User: The target is the restriction endonuclease S subunit from Bacteroidales.

Target sequence: MSAISKQAFAQKPNGWNRLDTLFSKGKAGGTPTSTNKEYYNGEIPFLSINDITKQGKYVRYTENHLSRSGLENSSAWVVPEYSLIISMYASVGLVTINEVPITTSQAMFAMQLRDKDLLDYLYYYLSYFKYRHIHKYLETGTQSNINADIVRGIMIPTYGHSRNMKIASTLQGIDAKMVV

Starting minibinder: MTPEELAQEFVDKFRRTRSDEKVIDAFFMHSEQDLKEALAALEKSGDDSPDVRILKRHLRNVIRFIKRNKGQ

The two are predicted to dock like this:
């Protein structure tokens, strides 16, 4: 995966876009007060970093769930299905696509894309970006996180819509072979 | 729950799971204030074991992240 992604994204792009120009809504999640157990006795999925690690590219279920009261009494918000979610802490730059409406802690930044055709492309580029640009900070132990402003300003290459889709399709095909 | 009890729960979880990720997820279930008080309890305990040193580092980092990212 890493070598193939490096080859795909080593091509000279037609241009670059800030990530925040590609989503209509993006912000960090929120955590309802954990000492109030009634905030966690419902059915609204509440995503943890471990949930992403266990499920990978797509998340469908979570270990924890919020009640409606928990959602309403916190800064948590419901991320619509087929949004892009990036971790800002622990596994910095870990990316997933939610297949159900979901809430997250403040450790994650969720984005509703303007063009959902770009979901796979951005998933693969941001996964590559982690290895090329964020990994160095984790190895030094001096920086273990990023913030929402850094996420918003990530520069995304474009090769044109058709070629972006072909890059994503190629990388998806490699992922499917490795999982099987 | 007292700060000492919360701190011990984090230590036990870290030792049982051997997972930085799972204990960090647990930190994000608690308020900044609860985490500060748990950290203070660990610092007062005098426990210098490698696991507690790692745990305290994670606590400091999470507390700083939460404080820095308020209102994001």
């Amino acid at each position: 995966m890493s070598a193939i992604s490096k080859q795909a994204f080593a091509q000279k792009p037609n241009g670059w876009n800030r990530l925040d120009t590609l989503f209509s809504k993006g912000k960090a999640g929120g955590t309802p007060t954990s000492t109030n157990k009634e905030y966690y006795n419902g059915e609204i999925p509440f995503l943890s970093i471990n949930d992403i690690t266990k499920q990978g590219k797509y998340v469908r279920y979570t270990e924890n769930h919020l009640s409606r009261s928990g959602l309403e009494n916190s800064s948590a918000w419901v991320v619509p299905e087929y949004s892009l979610i990036i971790s800002m802490y622990a596994s910095v730059g870990l990316v997933t696509i939610n297949e159900v409406p979901i809430t997250t802690s403040q450790a994650m930044f969720a984005m509703q894309l303007r063009d959902k055709d770009l979901l796979d492309y951005l998933y693969y580029y941001l996964s590559y970006f982690k290895y090329r640009h964020i990994h160095k900070y984790l190895e030094t132990g001096t920086q273990s996180n990023i913030n929402a402003d850094i996420v918003r300003g990530i520069m995304i290459p474009t090769y044109g819509h058709s070629r972006n889709m072909k890059i994503a399709s190629t990388l998806q095909g490699i992922d499917a072979k490795m999982v099987v | 729950m007292t700060p000492e009890e919360l701190a011990q729960e984090f230590v036990d979880k870290f030792r049982r799971t051997r997972s930085d990720e799972k204990v960090i997820d647990a930190f994000f279930m608690h308020s900044e204030q609860d985490l500060k008080e748990a950290l203070a309890a660990l610092e007062k305990s005098g426990d210098d074991s490698p696991d507690v040193r790692i745990l305290k580092r994670h606590l400091r980092n999470v507390i700083r992240f939460i404080k820095r990212n308020k209102g994001q």

Expert: All structures and binding outcomes here are computed, not measured.

User: The first trial makes binder mutations F28->W and Q72->E. F28 rests against target Y89, Q106 and A107, with a backbone hydrogen bond to T31; Q72 touches target A148. How does affinity compare?

Expert: Predicted affinity is much lower, and no reliable pose emerges. Tryptophan may be too bulky here, but either mutation could be responsible.

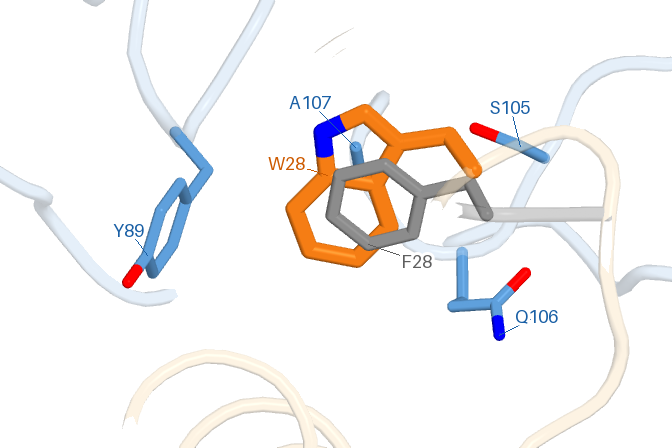
F28->W beside target Y89, Q106 and A107, with the old side chain gray, the new orange and the target blue. Dashes in these pictures mark polar contacts in a single prediction; the text counts only contacts that most of the models share.

User: Are V62->L and F65->Y, both in helix 4, likely to strengthen binding? V62 touches target Y89; F65 touches M88, Y89 and N145.

Expert: No, they probably weaken it. L62 keeps Y89. Y65 gains a hydrogen bond to the target's I146 backbone but leaves M88, and binder F28 loses Q106. Either larger side chain might disturb the fit.

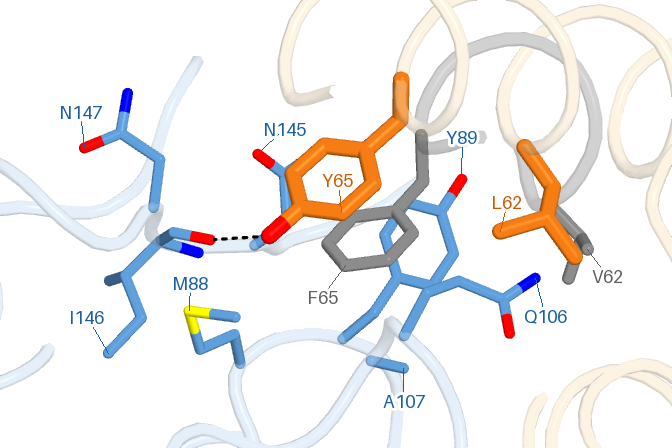
V62->L and F65->Y near target M88, Y89 and I146.

User: Is a variant with V62->P and I66->F worse? V62 contacts target Y89, while I66 grazes Q106.

Expert: Yes, predicted binding is worse, with no dependable pose. Proline could disrupt helix 4, though its effect isn't separated from phenylalanine's.

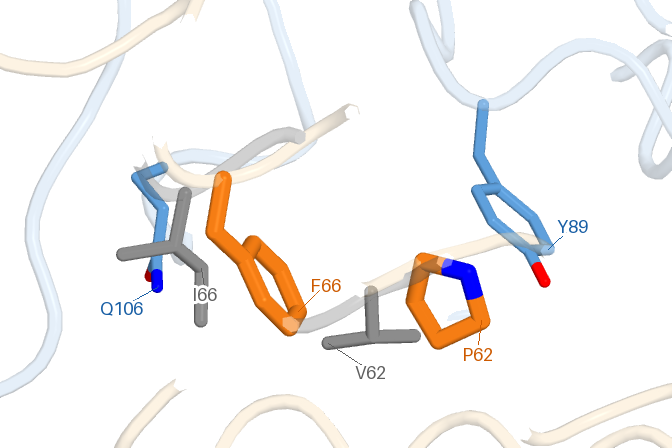
V62->P and I66->F near target Y89 and Q106.

User: Does F65->L alone, replacing the ring against target M88, Y89 and N145, tighten or loosen the complex?

Expert: It loosens the modelled complex. L65 retains only N145. Binder I24 and V62 also lose target Y89, despite new helix 2 contacts with A90 and S91. The ring probably helps seat the binder around Y89.

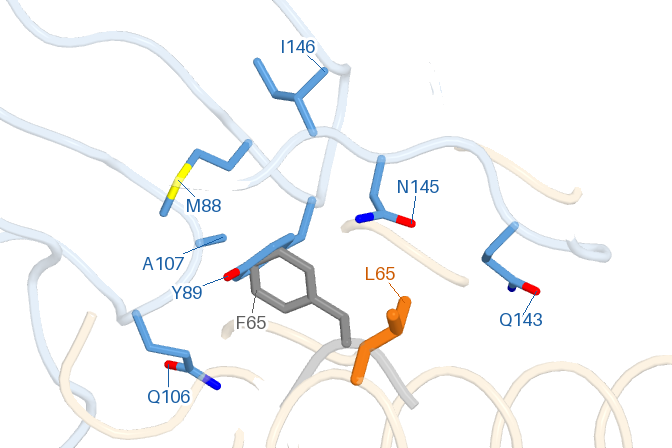
F65->L near target M88, Y89 and N145.

User: Is binding enhanced by A38->V? A38, in helix 3, has no consistent target contact.

Expert: Yes, predicted binding is enhanced, and this becomes the baseline. V38 makes no consistent contact either, so the contacts don't explain the gain.

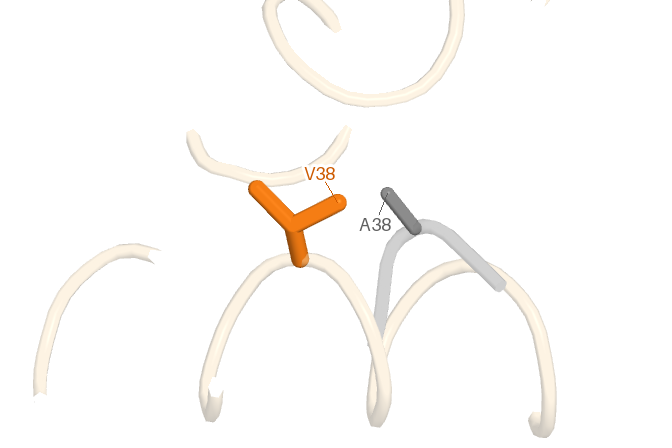
A38->V, with no target residue close enough to show.

User: Imagine adding F65->Q, again replacing the ring that meets target M88, Y89 and N145. How does affinity compare?

Expert: Predicted affinity is lower. Q65 touches only M88, and the pose shifts: binder E21 trades target S91 for I49 and T53, and H30 loses its hydrogen bond to S34. Like leucine, glutamine seems a poor substitute for the flat ring.

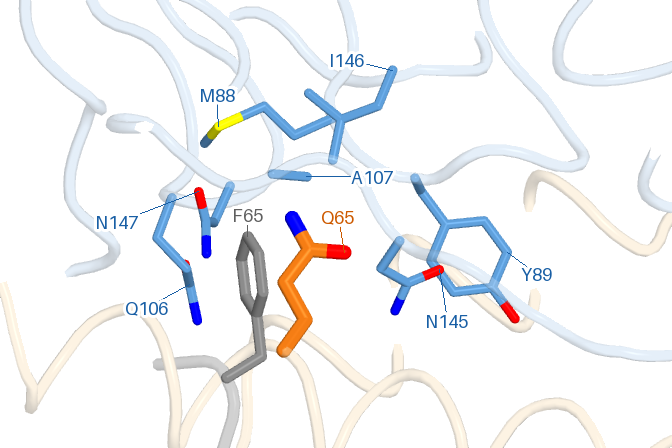
F65->Q near target M88, Y89 and N145.

User: Are A40->E in helix 3 and S49->T in a loop likely to strengthen binding? Neither binder position regularly meets the target.

Expert: No, they are probably neutral. Both stay off the interface, which may explain why. The baseline is unchanged.

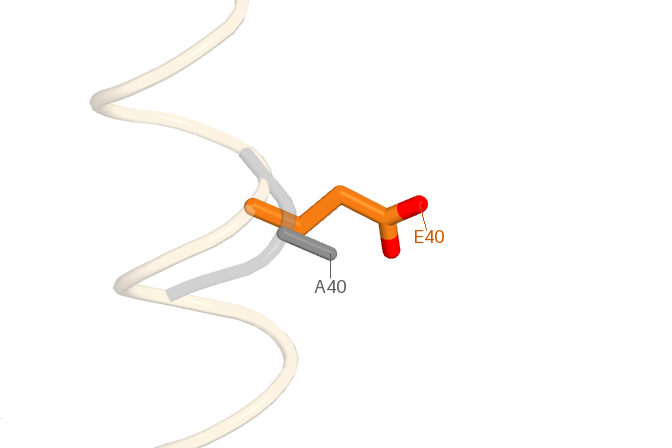
A40->E, with no target residue within drawing range.

User: Is F14->Y worse than the baseline? F14, in helix 1, has no lasting target contact.

Expert: No, they're predicted to be comparable. The added hydroxyl finds no steady partner on the target, and the mutation isn't kept.

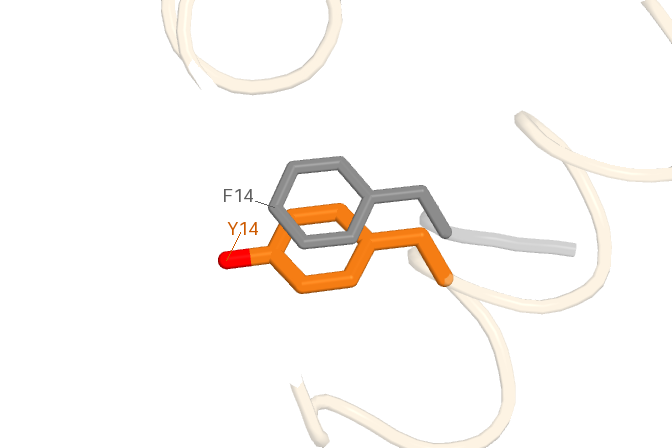
F14->Y, with no target residue nearby.

User: Does pairing F14->Y with D25->M tighten or loosen the complex? In the baseline, D25 in helix 2 touches target I49.

Expert: It greatly tightens the modelled complex, and both mutations join the baseline. M25 lies against target I49 and N50. Binder H30 gains a backbone hydrogen bond to Q106, while D34 reaches T33 and N69 reaches N147. Since F14->Y alone is neutral, methionine likely drives the gain, its nonpolar chain suiting I49 better than a charged carboxylate.

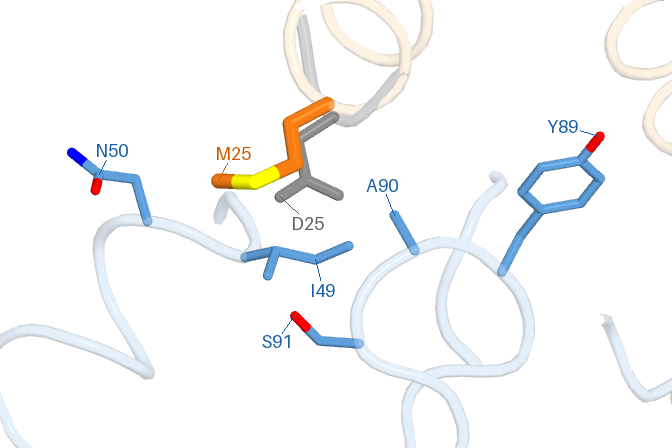
D25->M near target I49 and N50.

User: Is binding enhanced by H30->F with E32->I? Loop residue H30 hydrogen-bonds to target S34 and, through its backbone, Q106. E32 brushes Q106.

Expert: No, predicted binding is sharply diminished. F30 keeps the backbone bond and touches S34, but cannot hydrogen-bond to it. I32 makes no steady contact, and binder D34 loses T33. This polar patch may disfavor hydrophobic replacements, though neither mutation is isolated.

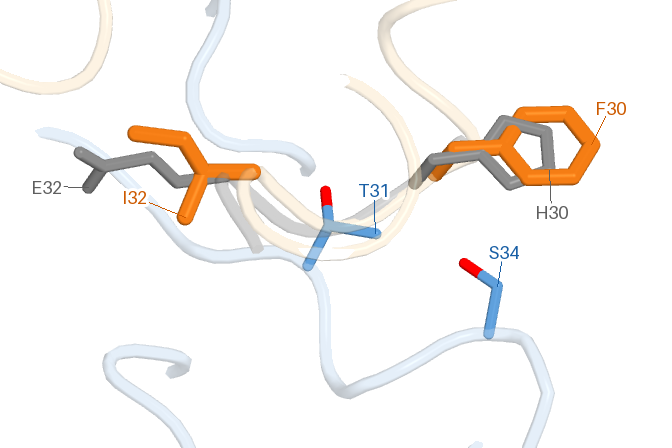
H30->F and E32->I near target T31 and S34.

User: Imagine only S31->A. This binder loop serine lightly touches target T31, P32, T33 and Q106. How does affinity compare?

Expert: Predicted affinity is far lower, and the pose becomes uncertain. Such light contacts don't explain the drop; the hydroxyl may help shape the loop leading into helix 3.

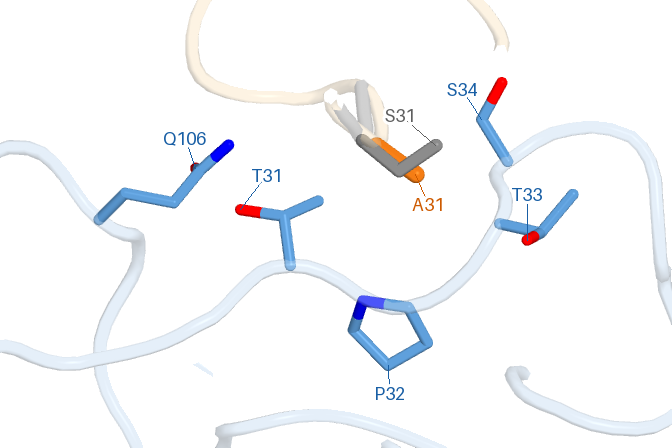
S31->A laid onto the baseline pose, near target T31, P32, T33 and Q106.

User: Is E21->M likely to strengthen binding? E21, in helix 2, hydrogen-bonds to the side chain and backbone of target S91.

Expert: No, it probably weakens it greatly. M21 merely skims S91. Losing the carboxylate's hydrogen bonds likely removes an anchor.

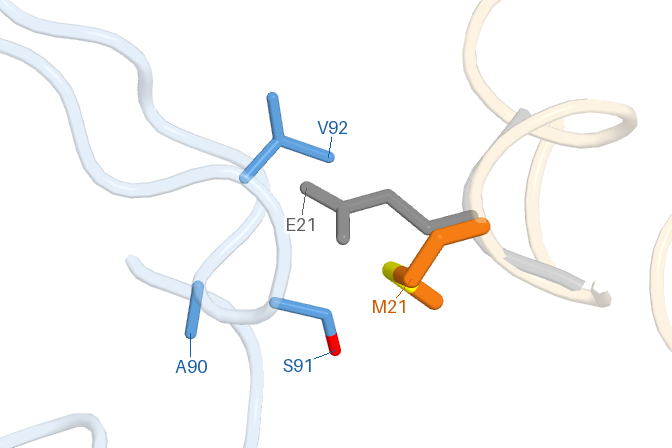
E21->M near target A90, S91 and V92.

User: Is N61->H with I66->E worse? In helix 4, N61 grazes target Y89 and I66 now rests against Q106.

Expert: Yes, far worse in the prediction. H61 hydrogen-bonds to target Y89 and the Q143 backbone, E66 keeps Q106, and binder R68 forms a salt bridge with E139. But binder M25, M29 and D34 lose target N50, S48 and T33, respectively. The new contacts may come at the expense of better ones; neither mutation can be blamed alone.

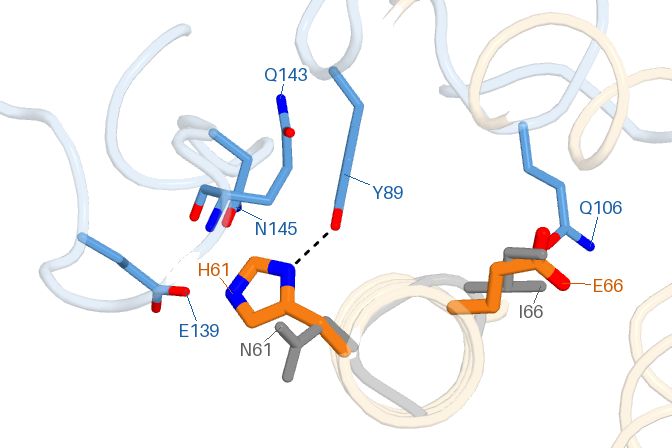
N61->H and I66->E near target Y89, Q106, E139 and Q143.

User: Does F28->M tighten or loosen the complex? F28 still meets target Y89, Q106 and A107, with its backbone bonded to T31.

Expert: It loosens the modelled complex. M28 keeps the same partners, so these don't explain the loss. A flexible chain may fill the space less snugly than phenylalanine.

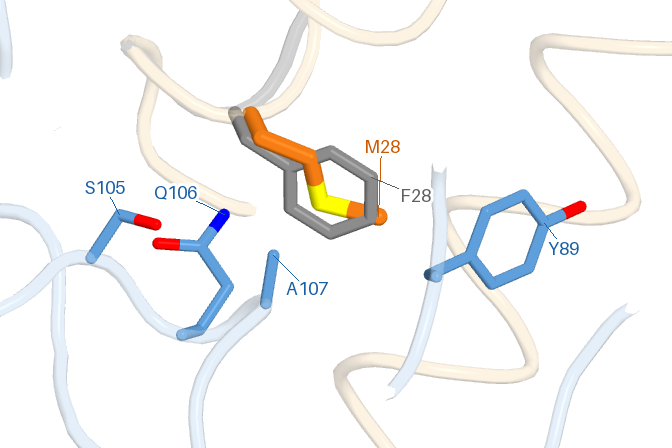
F28->M near target Y89, Q106 and A107.

User: Is binding enhanced by F28->L with N69->Y? F28 has those same contacts; N69 touches target N147 and hydrogen-bonds to the A148 backbone.

Expert: No, predicted binding is greatly diminished, with no trustworthy pose. Leucine may underfill the site, or tyrosine may crowd N147.

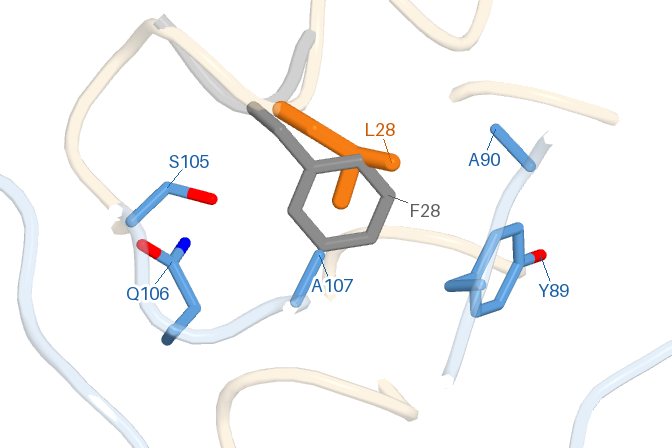
F28->L near target Y89, Q106 and A107.

User: Which design is best overall, and what does this target want?

Expert: The best carries F14->Y, D25->M and A38->V. It has a confidently modelled interface and is predicted to bind far better than the start.

Final sequence: MTPEELAQEFVDKYRRTRSDEKVIMAFFMHSEQDLKEVLAALEKSGDDSPDVRILKRHLRNVIRFIKRNKGQ

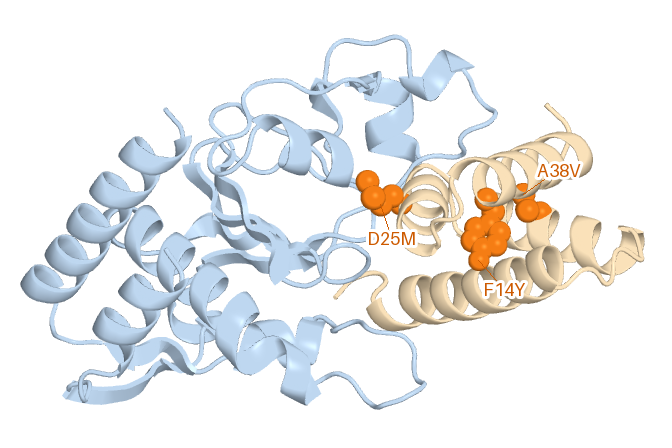
The final complex, with the target pale blue, the binder pale orange and mutated side chains as orange spheres.

The predictions favor phenylalanine at binder positions 28 and 65, the former against target Y89, Q106 and A107, the latter against M88 and Y89. Binder I24 and V62 add nonpolar contact with Y89. Methionine at 25 appears to suit target I49 and N50, beside binder M29 against F46 and S48.

Elsewhere they favor polar side chains: glutamate at 21 for target S91, and serine at 31 in the loop. Binder H30 and D34 hydrogen-bond to target S34, and N69 to A148, though none is tested alone. Away from the interface, valine is favored over alanine at 38.

They disfavor replacing either interface phenylalanine, stripping the polar groups from 21 or 31, and adding hydrogen bonds at the cost of existing packing.